# Side-chain swaps in a minibinder against ferric uptake regulation protein

The target is the ferric uptake regulation protein from Bacillota.

Target sequence: MPERKGKKNEDDKIRKMKFFEDKLRNREVKLTPQRKATLDVLLENPSRHMSTEEIYALVKKKFPEIGLATIYRTLQLFDECDIIKKLNFGDGCYRYELSEDEKHQHHHLVCLKCGQVYEFDDDLLEELEHQIETKNEFKIIDHMVKFLGYCKKCQGS

Starting binder sequence: SFSFDLFNADMFDLFEEFMKEMREGEYAKYFDENGRLYDDFEFSEQFDEYFEEFMREKLRALQ

Predicted starting complex, target first:
Amino acid sequence: MPERKGKKNEDDKIRKMKFFEDKLRNREVKLTPQRKATLDVLLENPSRHMSTEEIYALVKKKFPEIGLATIYRTLQLFDECDIIKKLNFGDGCYRYELSEDEKHQHHHLVCLKCGQVYEFDDDLLEELEHQIETKNEFKIIDHMVKFLGYCKKCQGS
Amino acid sequence: SFSFDLFNADMFDLFEEFMKEMREGEYAKYFDENGRLYDDFEFSEQFDEYFEEFMREKLRALQ
């Protein structure tokens, strides 16, 4: 039954929405319809690392009279409230992802040809971190890994 | 590639500069005592028009 997989995803979306609504409330920022529409777009596209312009295009479908400046302001507020993280993938603009539990880190593969961004988790990076800590007598508490290359579609060219 | 043509300038950083210029200039009246933009202005056509003008001035200055 598709209900098992679909219900789990919907429950996760509801939980995340409540989590981020609480962050806004803690900072005394109102969840206006425009801000909710923006948050909905982010929650509906969790793996998509969108630019501001891509977010604007999707939010405009939900809220046709919204202006681009309002989207930038909303993203500024969300960044100040630790709802999103700004990511620089070297393509000349920031991309955004939701700021979830900090103990789970996402790593990124960036295609230099088409610009697609993929997430990966890899136990080998944890082993590499351990080796780095041991060799340098250093405690790593955070990292961000970005690999640049070519996706399957772009390798044939 | 349009963002790269803007000399690696990030549009979000340009927006933050715009907000600072508004807060420090003749548009300070749109900010409350805590430096936060009033919501009613944020959703107005004027806010979007001011940002568009700021962007046009920045693009002209880069050329």

Every structure and every verdict on binding here is computed, not measured.

## 1. Asp48→Leu

Asp48→Leu is predicted to be very harmful. In the binder's third helix, Asp48 rests against target Gly67 and hydrogen-bonds to the backbone of Leu68 and Ala69. Leucine's side chain cannot form such bonds, which may explain why the variant has no reliable placement. The starting sequence remains the working design.

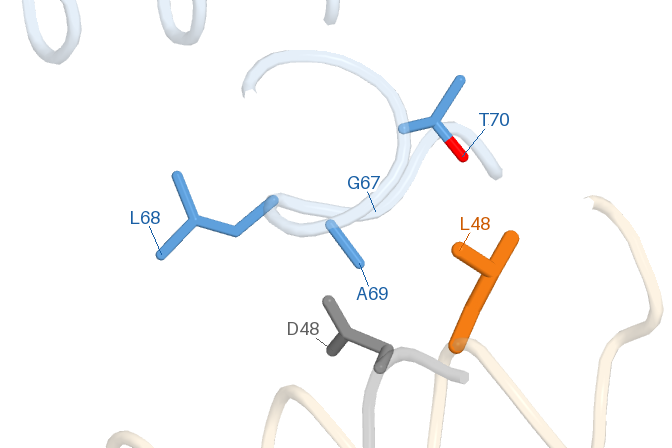
Asp48→Leu beside target Gly67, Leu68, Ala69 and Thr70, with the old side chain gray, the new one orange and target residues blue. In every panel, a dashed line is a polar contact in that particular model; the text goes by what most predictions agree on, which may be fewer bonds.

## 2. Asp10→Ile/Glu42→Met

Predicted affinity holds about level with Asp10→Ile/Glu42→Met. Binder loop position 10 loses its hold on target Tyr94. In helix 2, Met42 gives up a salt bridge to target Arg35 but keeps the backbone hydrogen bond to Thr70 and lies against Thr70, Arg73 and Thr74. New packing may offset the losses. Neither swap is kept.

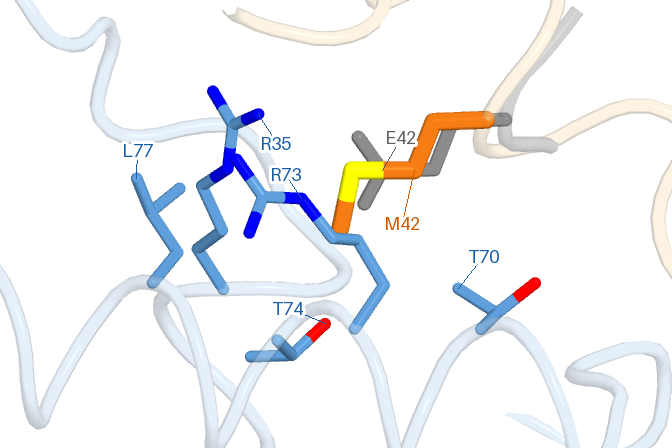
Glu42→Met near target Arg35, Thr70, Arg73 and Thr74.

## 3. Met11→His/Met19→Tyr/Asp39→Trp

Met11→His/Met19→Tyr/Asp39→Trp is expected to hurt and is dropped. The two helix 1 methionines originally touch target Tyr72 and Arg73 respectively, while binder Asp39 in helix 2 pairs with target Arg35. The variant cannot be placed with confidence, and no single swap can be blamed.

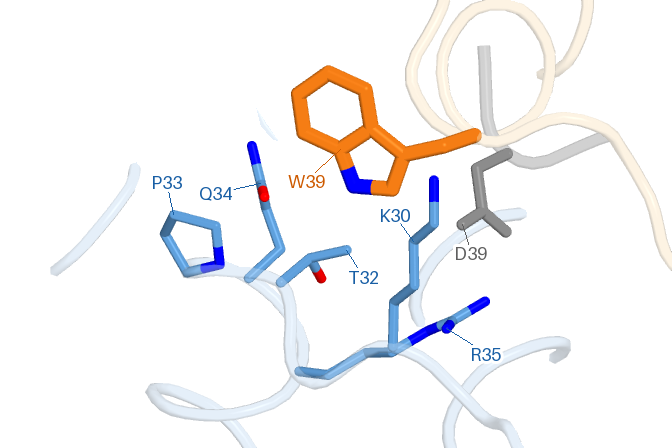
Asp39→Trp near target Lys30, Thr32 and Arg35.

## 4. Glu42→His/Phe43→Gln

With Glu42→His/Phe43→Gln, predicted affinity falls. The swaps remove helix 2's Glu42 charge, paired with target Arg35, and a ring covering target Thr32, Gln34 and Thr70. Either loss could matter, but the modelled complex is too uncertain to say. The working design stands.

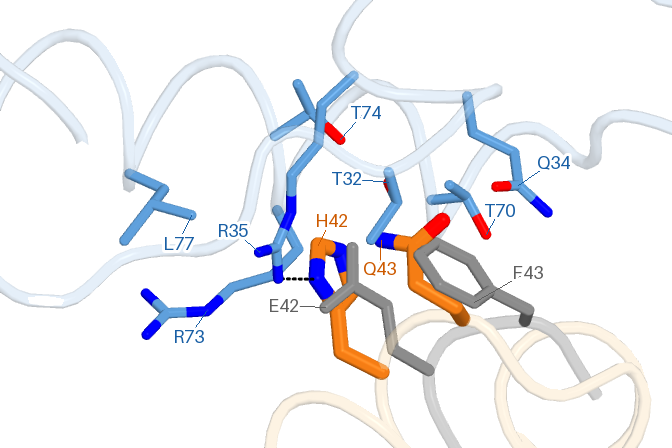
Glu42→His/Phe43→Gln among target Thr32, Gln34, Arg35 and Thr70.

## 5. Phe15→Ile

Phe15→Ile is predicted to be harmful. From helix 1, Phe15 reaches target Ala69, Tyr72, Arg73 and Gln76. The shorter, branched isoleucine probably cannot span this patch, and no dependable binding mode emerges. Phenylalanine stays.

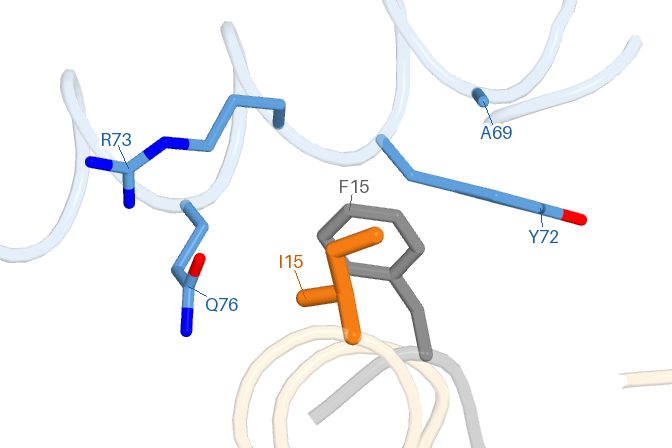
Phe15→Ile facing target Ala69, Tyr72, Arg73 and Gln76.

## 6. Phe12→Ile/Asp48→Leu

Predicted affinity falls sharply with Phe12→Ile/Asp48→Leu, which is discarded. Phe12 in helix 1 sits against target Leu75, Gln76, Lys86 and Tyr94, whereas the variant's placement is uncertain. Leu48 alone already causes a large predicted loss, so the effect of Ile12 is unresolved.

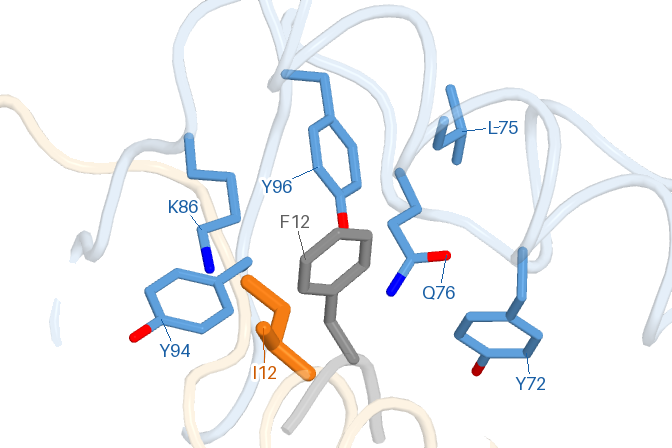
Phe12→Ile near target Leu75, Gln76, Lys86 and Tyr94, with the variant laid onto the earlier pose.

## 7. Phe47→Tyr

Phe47→Tyr is expected to hurt. In helix 3, Phe47 leans on target Ala69 and Arg73. The added hydroxyl may be hard to accommodate, although there is no trustworthy complex to confirm this. The swap is left behind.

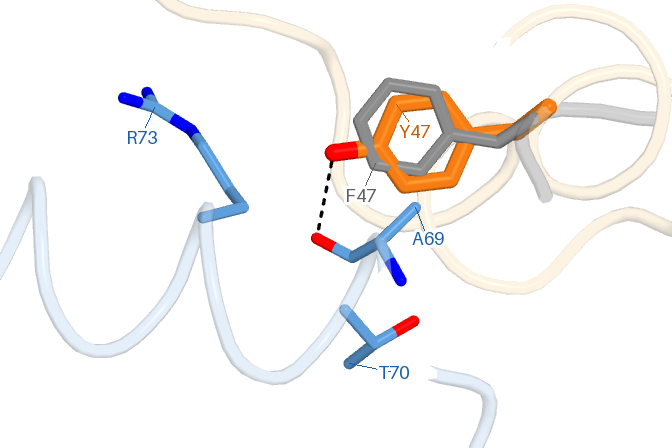
Phe47→Tyr beside target Ala69, Thr70 and Arg73.

## 8. Arg36→Met

Arg36→Met is predicted to be harmless, with no clear gain, and is not adopted. The binder's loop arginine hydrogen-bonds to the backbone of target Arg27 and Glu28 but sits near positively charged Arg73. Methionine only grazes target Arg73 and Leu77, so lost bonds and relieved repulsion may cancel.

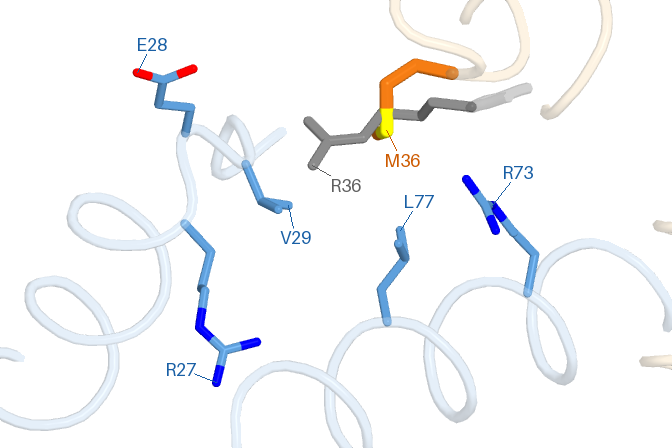
Arg36→Met near target Arg27, Glu28, Arg73 and Leu77.

## 9. Met19→Thr/Asp39→Arg

Met19→Thr/Asp39→Arg is expected to hurt badly. It shortens a side chain touching target Arg73 and reverses the charge facing target Arg35. Repulsion is a plausible cause, but the swaps come together and yield no convincing complex. Neither is kept.

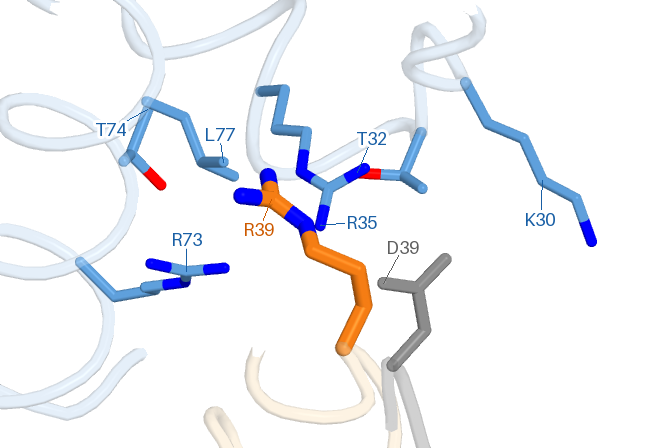
Asp39→Arg near target Lys30, Arg35 and Arg73, with the variant laid onto the earlier pose.

## 10. Asp48→Asn

Predicted affinity rises with Asp48→Asn, which enters the working design. Asparagine keeps the hydrogen bonds to the backbone of target Leu68 and Ala69, adds bonds to Thr70 and its backbone, and now nestles against Ala69 as well as Gly67. An amide both donates and accepts hydrogen bonds, which likely suits this site better than aspartate or nonpolar leucine.

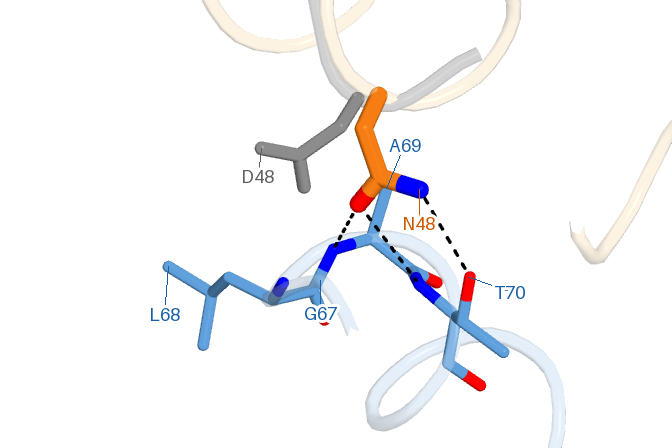
Asp48→Asn beside target Gly67, Leu68, Ala69 and Thr70.

## 11. Phe12→Met

Phe12→Met is predicted to be helpful and is carried forward. Methionine retains the ring's contacts with target Tyr72 and Tyr94 but gives up Leu75, Gln76, Lys86 and Tyr96. Meanwhile, binder Asp13 gains a hydrogen bond to target Tyr94, and binder Asp10 meets target Cys93. The flexible side chain may let its neighbours settle closer.

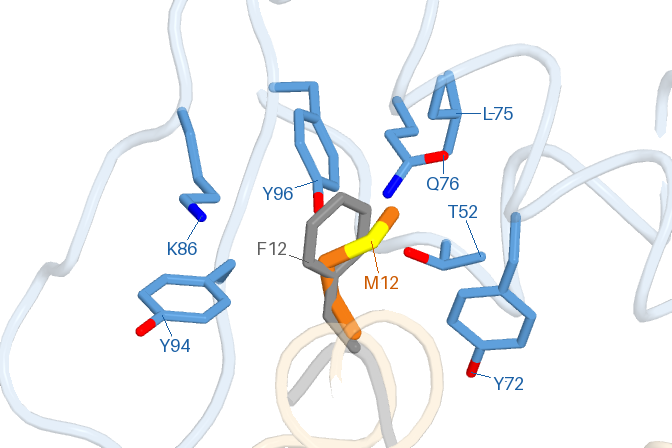
Phe12→Met among target Tyr72, Leu75, Tyr94 and Tyr96.

## 12. Met12→Trp/Glu42→Gly/Phe47→Met

For Met12→Trp/Glu42→Gly/Phe47→Met, predicted affinity falls steeply. Trp12 covers more surface and hydrogen-bonds to target Tyr96, but binder positions 42 and 47 lose their steady contacts. The binder shifts, and its Asp13 leaves target Tyr94. One richer patch apparently cannot repay these losses, and the variant is dropped.

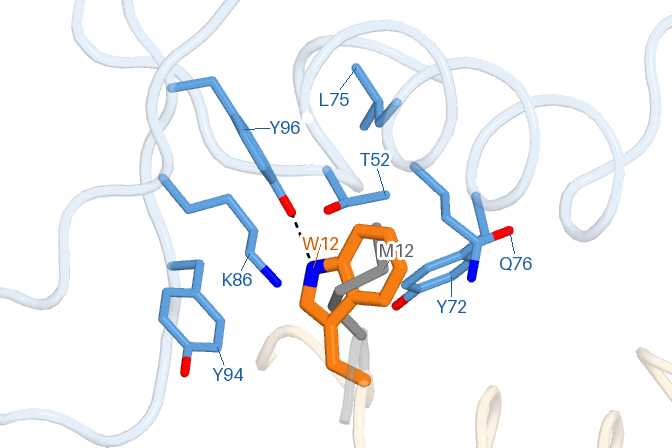
Met12→Trp among target Tyr72, Lys86, Tyr94 and Tyr96.

## 13. Phe4→Leu

Phe4→Leu is predicted to be essentially neutral. Neither side chain at this binder loop position touches the target consistently, which fits the result. The working design keeps Phe4.

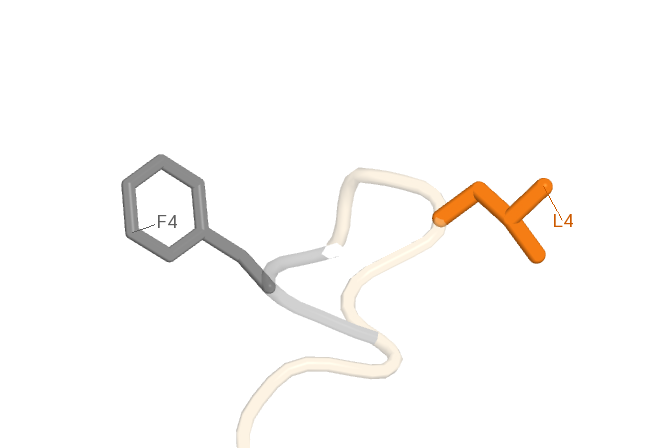
Phe4→Leu, with the old binder laid onto the new pose and no target residue close enough to draw.

## 14. Asp13→Leu/Glu42→Asn

Asp13→Leu/Glu42→Asn is predicted to be very harmful and is set aside. Binder position 13 loses its bond to target Tyr94. Position 42 loses its salt bridges to target Arg35 and Arg73 and its backbone bond to Thr70. The binder moves, and its Asp10 and Met12 also lose contacts with target Tyr94. Either swap could be responsible.

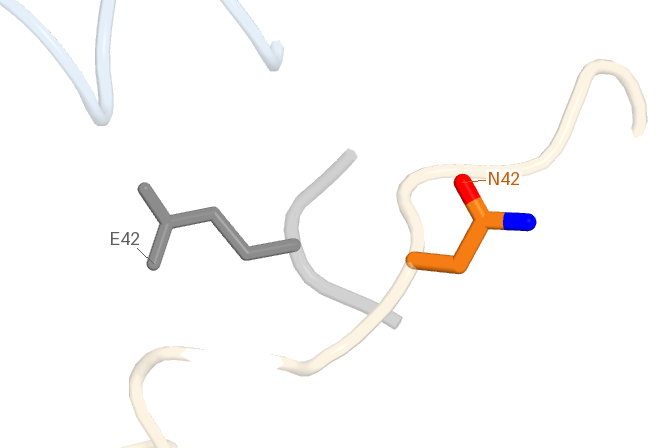
Glu42→Asn, with the old binder laid onto the new pose and no target residue within drawing range.

## 15. Ser3→Asn/Met11→Gly/Phe43→Glu

Ser3→Asn/Met11→Gly/Phe43→Glu is expected to help, and all three swaps join the working design. Binder position 3 has no stable contact before or after, and Gly11 only brushes target Tyr72, where methionine packed. Glu43 stays against target Gln34 and adds a hydrogen bond to Thr32. This polar patch may prefer glutamate to a ring, though that swap is not isolated.

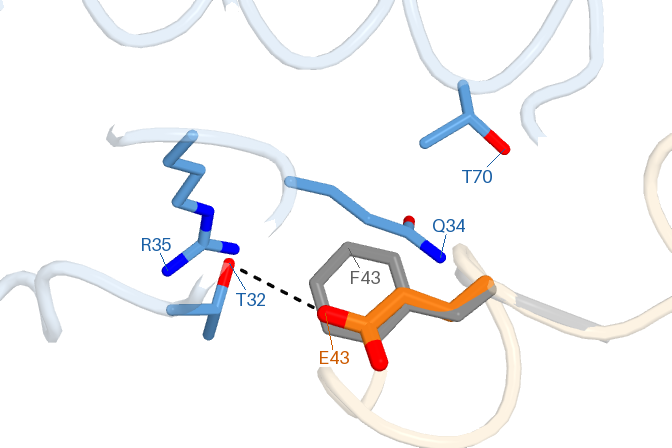
Phe43→Glu near target Thr32, Gln34, Arg35 and Thr70.

## 16. Phe2→Tyr/Glu42→Ser

With Phe2→Tyr/Glu42→Ser, predicted affinity rises, and both swaps are kept. Binder loop position 2 still makes no lasting contact. Ser42 surrenders glutamate's salt bridges but preserves the backbone bond to target Thr70. Binder Glu43 now pairs with target Arg35 and presses against Thr32 and Thr70, perhaps because serine leaves it room.

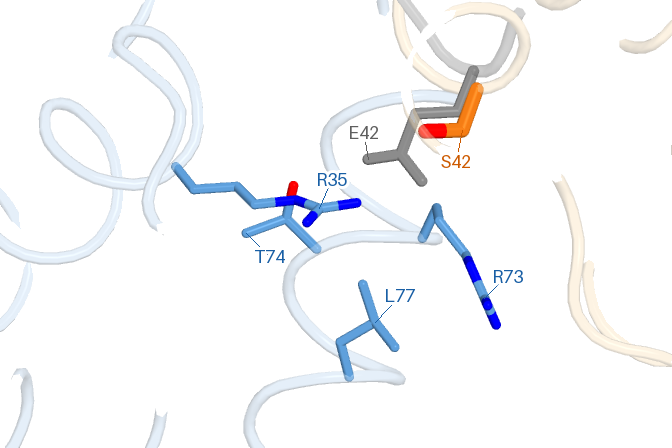
Glu42→Ser near target Arg35, Arg73, Thr74 and Leu77.

## 17. Phe47→Trp

Predicted affinity falls with Phe47→Trp, so phenylalanine remains. Both rings touch target Ala69, and binder Leu37 even gains contact with target Arg73. The contacts do not explain the decline.

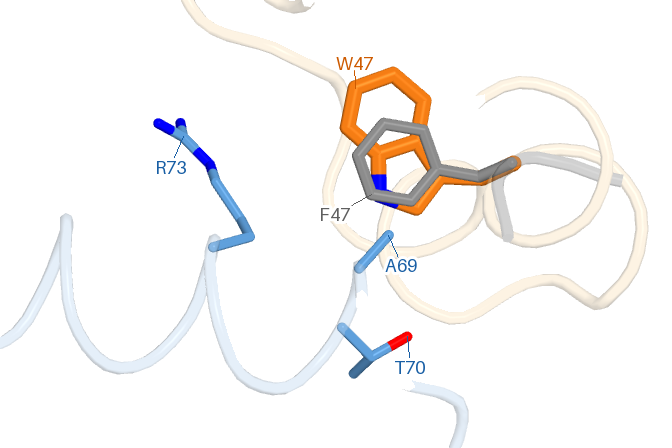
Phe47→Trp beside target Ala69, Thr70 and Arg73.

## 18. Arg36→Leu/Asp39→Gln/Phe51→Tyr

Arg36→Leu/Asp39→Gln/Phe51→Tyr is expected to hurt and is not retained. Leu36 removes a like charge near target Arg73, and Tyr51 in helix 3 keeps phenylalanine's contacts with target Leu68, Ala69 and Tyr72. Gln39 touches target Lys30 but trades the Arg35 salt bridge for a hydrogen bond, while binder Met12 loses a contact with target Leu75. The missing charge pair is one possible cause.

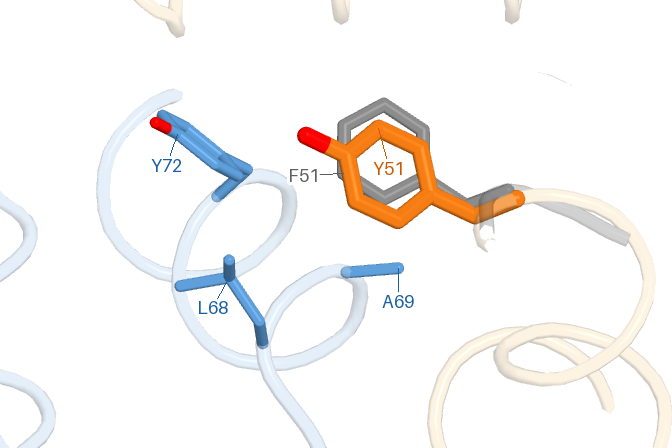
Phe51→Tyr against target Leu68, Ala69 and Tyr72.

## The resulting design

Variant 16 is the overall best, with predicted affinity far above the start and a confidently modelled interface. It carries Phe2→Tyr/Ser3→Asn/Met11→Gly/Phe12→Met/Glu42→Ser/Phe43→Glu/Asp48→Asn.

Final binder sequence: SYNFDLFNADGMDLFEEFMKEMREGEYAKYFDENGRLYDDFSESEQFNEYFEEFMREKLRALQ

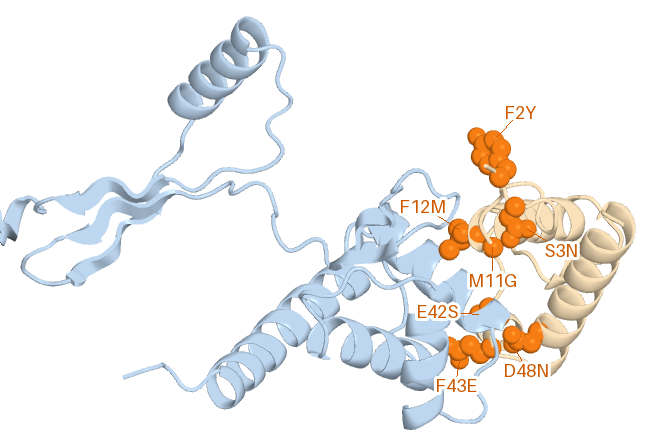
The whole final complex, with the target pale blue, the binder pale orange and side chains that differ from the start as orange spheres.

## What this target wants from a binder

The predictions favor a nonpolar centre with polar anchors around it. Binder Phe15, Phe47, Phe51 and Met19 cover the target helix bearing Ala69, Tyr72 and Arg73. At that helix's start, a small amide at binder position 48 bonds to the backbone. Flexible methionine is preferred to phenylalanine at position 12, flanked by Asp10 and Asp13, which hydrogen-bond to target Tyr94. Only Asn48 and Met12 are gains shown by single swaps.

Around target Arg35, the favored arrangement has acids at binder positions 39 and 43, with Ser42 holding its backbone bond to target Thr70. This evidence comes from combined swaps and is less certain.

The predictions argue against leucine at binder position 48, isoleucine at 15, and tyrosine or tryptophan at 47. More tentatively, they discourage replacing Asp39 or Asp13, since every variant that does so loses predicted affinity.